Nanobody variants against a bacterial DUF6876 protein

The nanobody covered a patch of beta strands on a bacterial DUF6876 domain-containing protein, together with nearby loops and a short helical turn near the C terminus. This surface mixed aromatic and aliphatic side chains with charged groups and exposed backbone. All structures and binding effects described here came from computation rather than measurement.

Target sequence: MSLFDLSTLTEFTGTERYYRISRRHLLTDGTKYLAEQAQCFWMMDAIASHLMEIGTADWFVVVKTMVKNAAAVMVYEDGNGHEHARQEIPYTDFPLAEITLYACWDGEHWVIMLPSEY

Starting nanobody: EVQLVESGGGVVQPGRSLRLSCAASQFTLKYFRMHWVRQAPGKGLEWIGNILYEGNTDYNPSLKSLVTISRDDSTNTLYLQMNSLRAEDTAIYYCARRRSPIRPGELDYWGKGTLVTVSS

Numbering runs sequentially along each chain and follows no antibody scheme. Every replacement was made in the binder, and each mutant was compared with the baseline, the best design up to that point.

1. The Y31->D mutant was built from the starting design and was predicted to be the weaker binder. In CDR1, Y31 had lain against target F60, V62, K64 and G79 and hydrogen-bonded to K64 and E77. The mutant had no reliable pose, but aspartate plausibly lacked the ring's reach and was repelled by target E77.

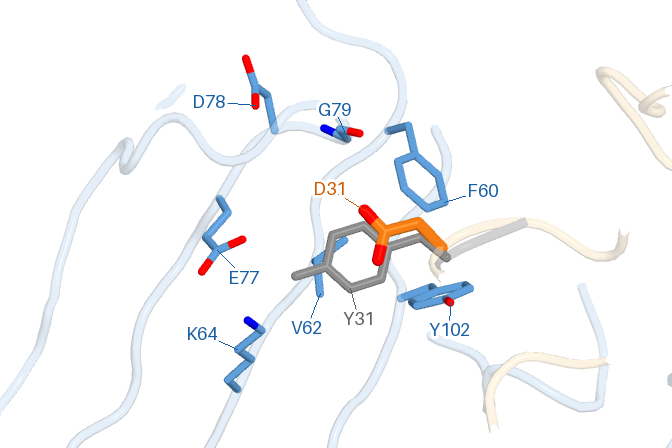
Y31->D laid onto the earlier pose near target F60, V62, K64 and E77, with the old side chain gray, the new one orange and target residues blue. Dashes in these pictures mark polar contacts in a single prediction; the description keeps to bonds found in a majority of the models.

2. According to the model, I102->F likely enhanced binding, and it entered the baseline. Like isoleucine, this CDR3 phenylalanine touched target C104, D106, V111 and M113, probably filling that largely nonpolar patch more fully. Binder P101 also gained contact with target C104 and M113, while binder S100 left target W59.

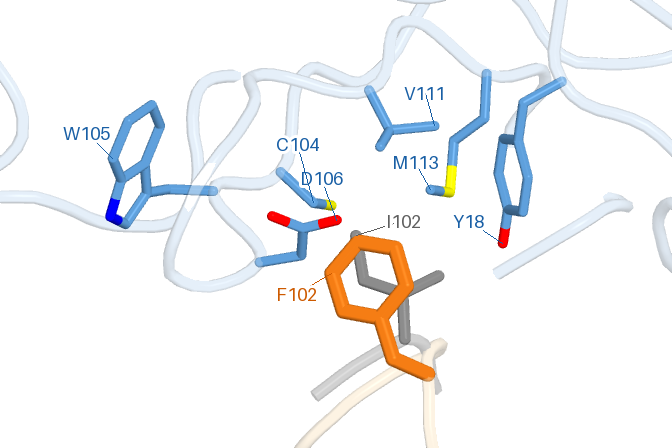
I102->F beside target C104, D106, V111 and M113.

3. Swapped into the baseline, F32->I + F102->M greatly impaired predicted binding. Binder F32, in CDR1, had rested on target F60 and Y118, and binder F102 on the patch around target V111. Losing either ring could have mattered, but the paired change and an uncertain pose left the cause open.

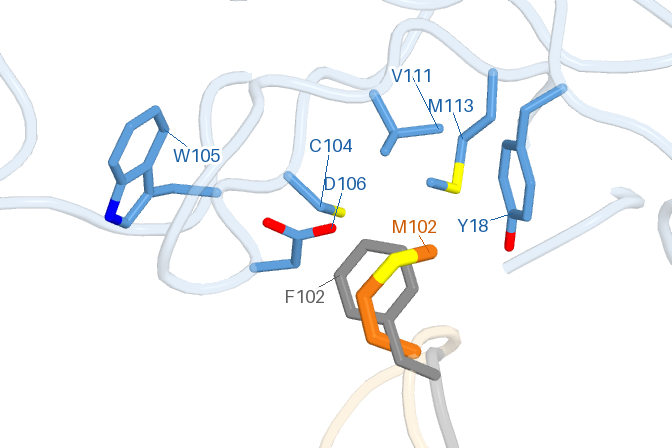
F102->M beside target C104, D106, V111 and M113.

4. The computed binding outlook for R98->S + F102->L was negative. In CDR3, R98 had leaned on target Y118 and hydrogen-bonded to its backbone. Serine was probably too short to do likewise, and leucine offered the target's V111 patch less surface than phenylalanine. The complex was unresolved, and neither replacement could be blamed alone.

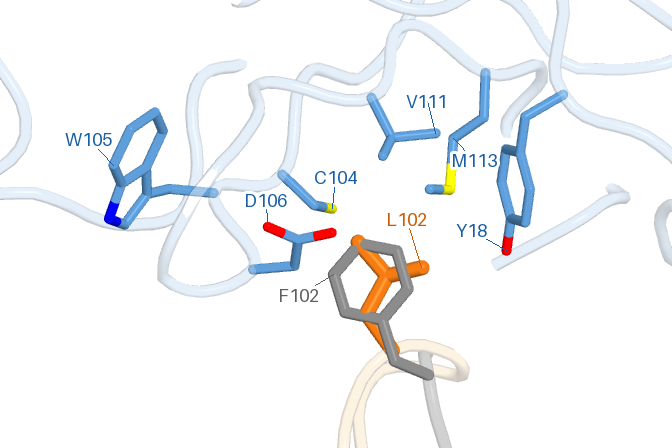
F102->L beside target C104, D106, V111 and M113.

5. Built from the baseline, Y31->A was predicted to be a far weaker binder and could not be placed with confidence. Alanine removed both the ring that met target V62, K64, G79 and Y102 and the hydroxyl suited to target K64 and E77. Since it added no charge, the loss of tyrosine itself appeared costly.

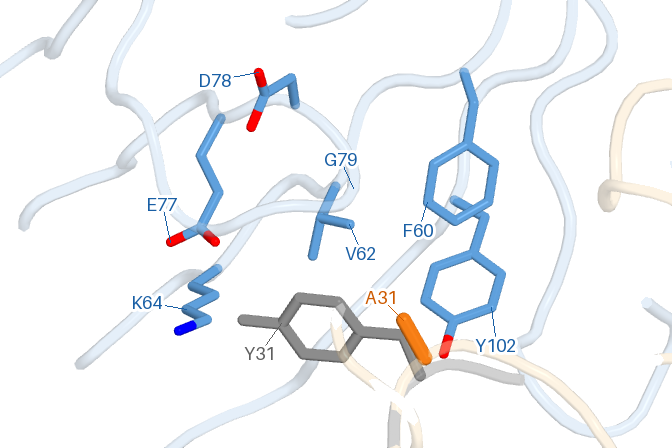
Y31->A laid onto the earlier pose near target V62, K64, E77 and Y102.

6. The model indicated that P101->N likely diminished binding sharply. This CDR3 proline had nestled against target C104, M113 and Y118. No dependable pose emerged, but polar asparagine presumably suited those neighbours poorly and loosened a loop that proline had restrained.

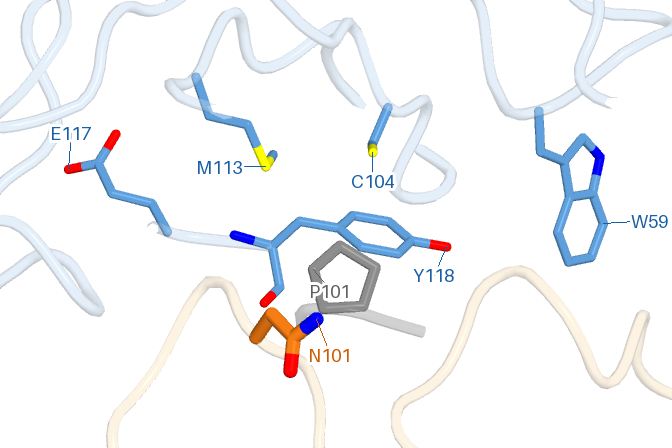
P101->N among target C104, M113 and Y118.

7. Introducing Y31->K + Y53->V severely impaired modelled binding and left the pose uncertain. Lysine put a positive charge where binder Y31 had bonded to target K64 and E77. Valine lacked the hydroxyl and reach of binder Y53, which had met target T100 and P115 from CDR2. Either replacement might have done the damage.

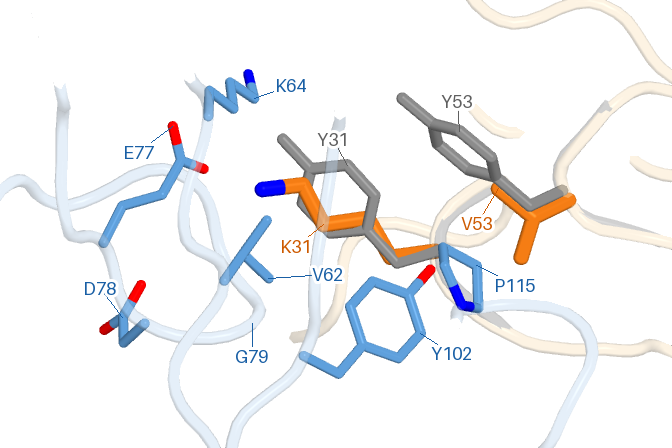
Y31->K + Y53->V laid onto the earlier pose near target K64, E77 and P115.

8. For R98->W, the predicted binding outlook was unfavorable. Arginine had engaged target Y118, the last residue of its chain, whereas the tryptophan mutant had no trustworthy pose. Bulk alone seemed insufficient, perhaps because a flexible, positive side chain better suited the target's C terminus.

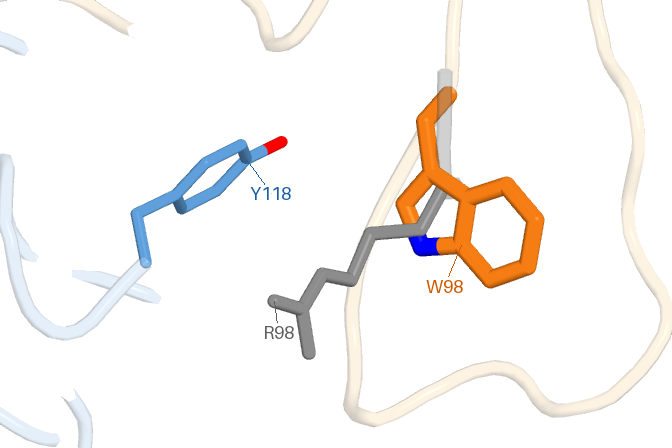
R98->W beside target Y118.

9. The Y53->G mutant, made from the baseline, was computed to bind far more weakly. Tyrosine had hydrogen-bonded to target T100 and covered T100 and P115. The new arrangement was uncertain, but glycine had no side chain for either job and may also have made CDR2 floppier.

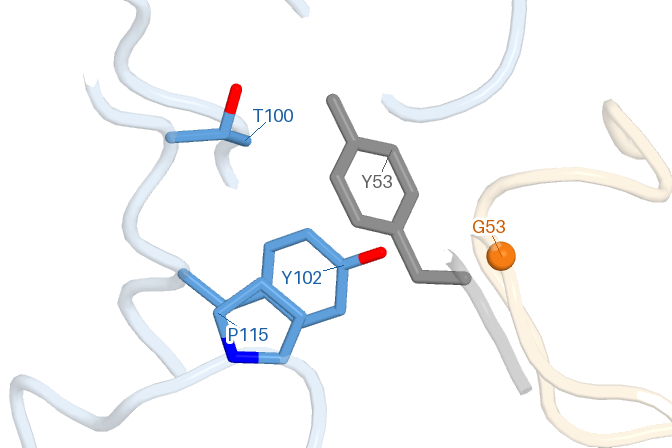
Y53->G near target T100, Y102 and P115.

10. By the model's account, T28->I likely enhanced binding, and it was carried forward. This CDR1 position kept its backbone-to-backbone hydrogen bond with target G79 and traded threonine's side-chain bond for packing against target N80. The backbone of binder F27 also bonded to N80, and binder F32 reached G79. A closer fit to this target loop apparently outweighed the lost bond and the loss of binder R98's packing on target Y118.

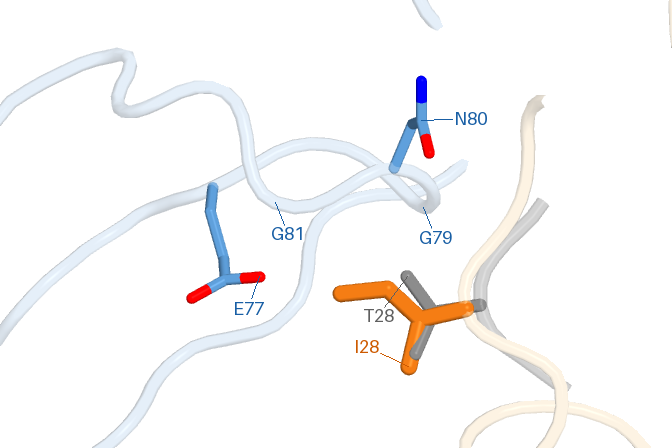
T28->I beside target G79, N80 and G81.

11. Placed in the baseline, S100->I strongly impaired predicted binding. This CDR3 serine had only grazed target Y118, and the mutant gave no convincing pose, so the contacts did not explain the result.

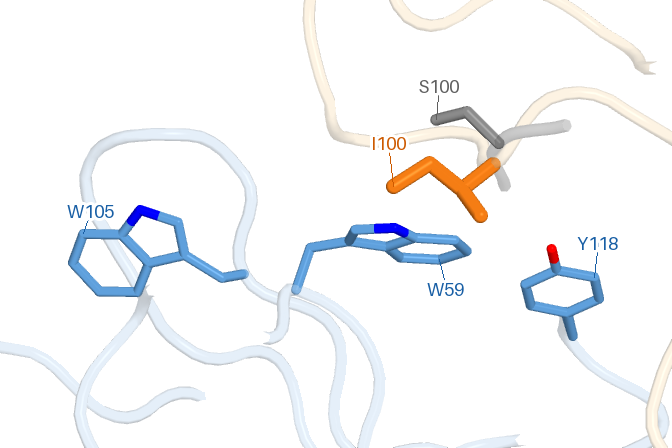
S100->I near target W59, W105 and Y118.

12. The modelled binding outlook for L107->F was positive, and the mutant became the baseline. Neither side chain at this CDR3 position made lasting contact with the target, suggesting an indirect effect on loop shape. Binder F32 and S100 now met target W59, and binder R98 again leaned on Y118. Meanwhile binder Y31, F32 and E54 lost packing against target K64, Y118 and T10, respectively.

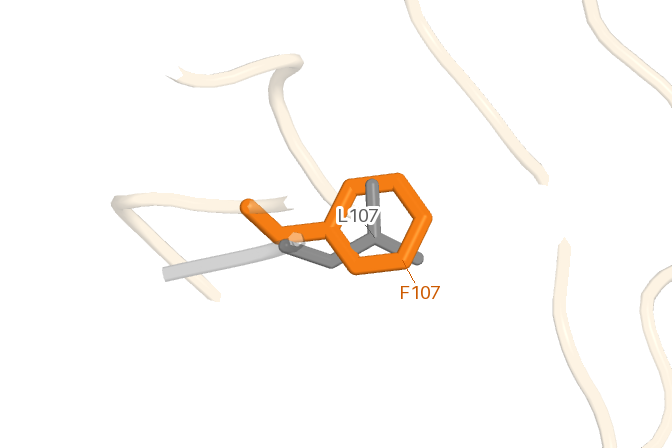
L107->F, with no target residue close enough to be drawn.

13. The K30->S mutant was built on that baseline and was the weaker binder in the prediction. Lysine and serine alike merely brushed target Y102 from CDR1. Binder R98 lost its packing on target Y118, while binder Y31, F32 and P101 gained contacts, a mixed picture that offered no clear cause.

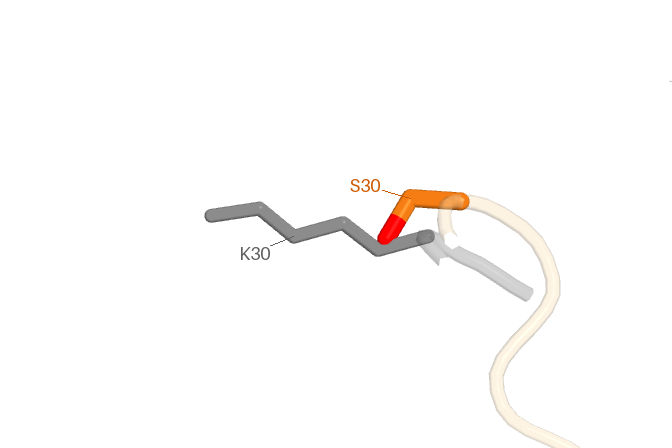
K30->S, with no target residue near enough to appear.

14. From what the model said, K30->S + S100->I likely enhanced binding, and both replacements were kept. Binder S30 still only brushed target Y102, but binder I100 extended serine's contact with target W59 to include F60, and binder P101 regained target C104 and M113. Since K30->S alone had fared worse, the gain probably came from isoleucine lying against aromatic rings. Its opposite showing in mutant 11 suggested that it needed binder F107, S30 or both.

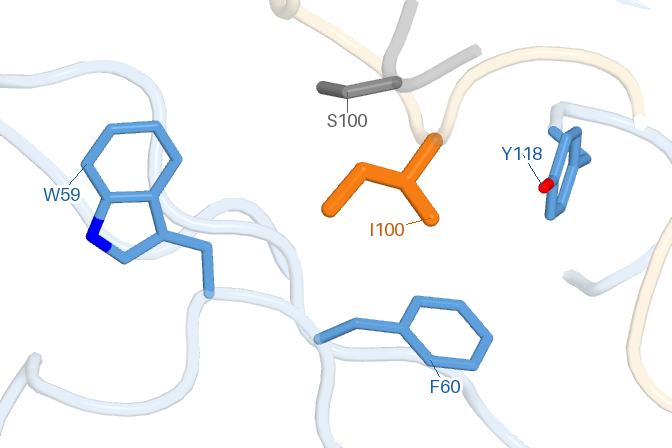
S100->I beside target W59, F60 and Y118.

15. Swapping in R33->M + P101->L badly impaired computed binding, leaving no reliable pose. In CDR1, R33 had hydrogen-bonded to the backbone of target S116 and Y118, which methionine's side chain could not mimic. Leucine stayed nonpolar but gave up proline's rigid ring beside target C104, M113 and Y118. The two effects could not be separated.

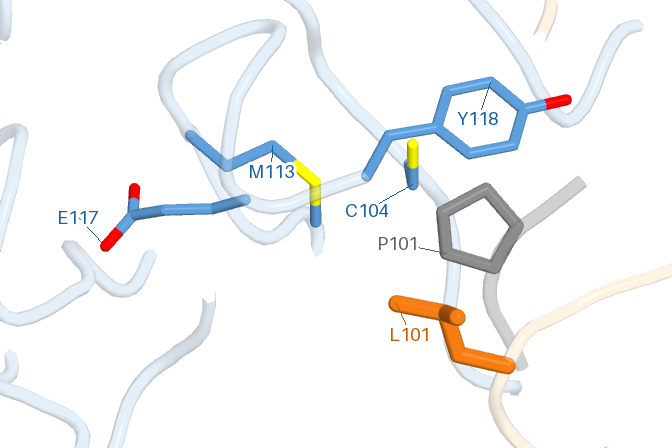
P101->L laid onto the earlier pose near target C104, M113 and Y118.

16. For R33->G, the predicted binding outlook was strongly negative. Glycine removed the side chain that had rested on target Y118 and bonded to the backbone of S116 and Y118. Although the mutant's pose was uncertain, the result suggested that arginine helped anchor the binder at the target's C terminus.

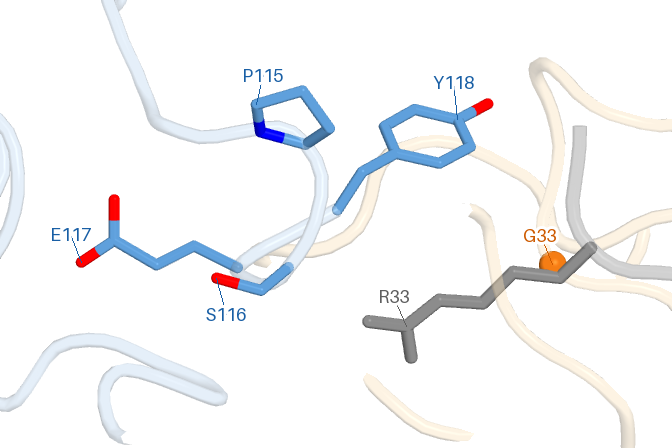
R33->G near target S116, E117 and Y118.

17. Made from the baseline, F32->T was expected to be a much weaker binder. Phenylalanine had sat among target F60, G79 and Y118. The mutant could not be placed confidently, but small, polar threonine probably left this aromatic site underfilled.

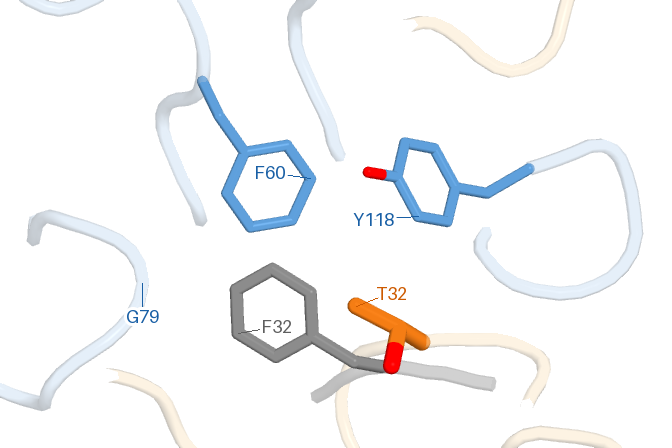
F32->T among target F60, G79 and Y118.

18. In the model, F32->I likely diminished binding greatly, and no firm pose emerged. Isoleucine kept the position nonpolar, so greasiness alone seemed inadequate beside target F60 and Y118. Together with the threonine result, this pointed to a need for a broad, flat ring, which could also account for mutant 3.

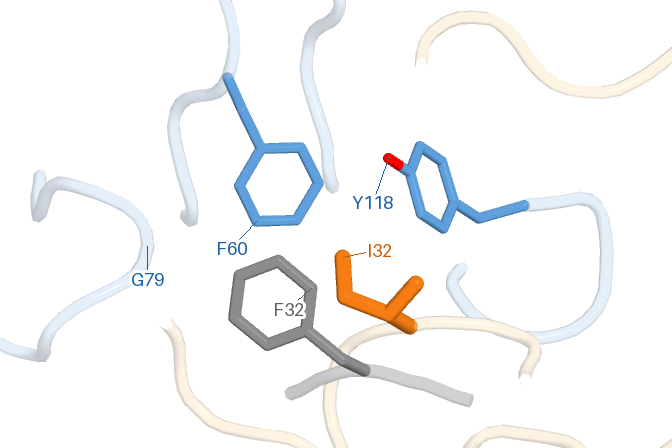
F32->I among target F60, G79 and Y118.

The best design overall was mutant 14, carrying T28->I + K30->S + S100->I + I102->F + L107->F. It had a confidently modelled interface and was predicted to bind far better than the starting nanobody.

Final nanobody: EVQLVESGGGVVQPGRSLRLSCAASQFILSYFRMHWVRQAPGKGLEWIGNILYEGNTDYNPSLKSLVTISRDDSTNTLYLQMNSLRAEDTAIYYCARRRIPFRPGEFDYWGKGTLVTVSS

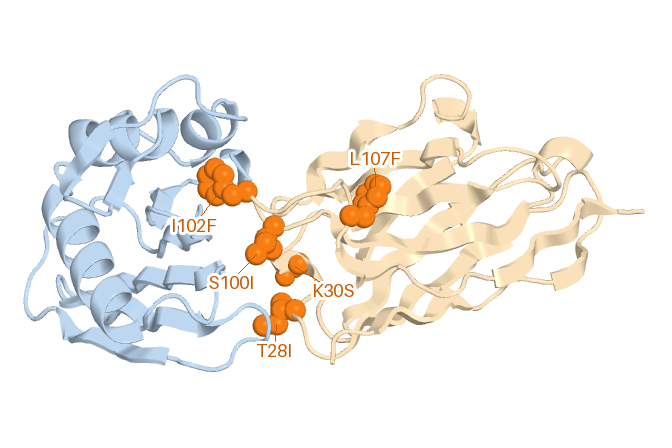
The whole final complex, with the target pale blue, the binder pale orange and side chains that differ from the start as orange spheres.

Against this target, the predictions favored an aromatic core supported by hydrogen bonds. Binder Y31 supplied a ring and hydroxyl for target V62, K64 and E77, as binder Y53 did for target T100 and P115. Phenylalanine was preferred at binder position 32, against target F60 and Y118, and at 102, against target C104, V111 and M113, with a rigid proline beside it at 101. Arginines at binder positions 33 and 98 suited the target's C terminus.

Around that core, the predictions favored isoleucine at binder position 28, against the target's G79 to G81 loop, and phenylalanine at 107, apparently as indirect support. Binder I100 suited target W59 and F60, but was favored only in the design that also held F107 and S30. The changes to avoid were trading the core aromatics for smaller or charged residues, removing the proline or either arginine, and assuming that a replacement would behave alike in every background.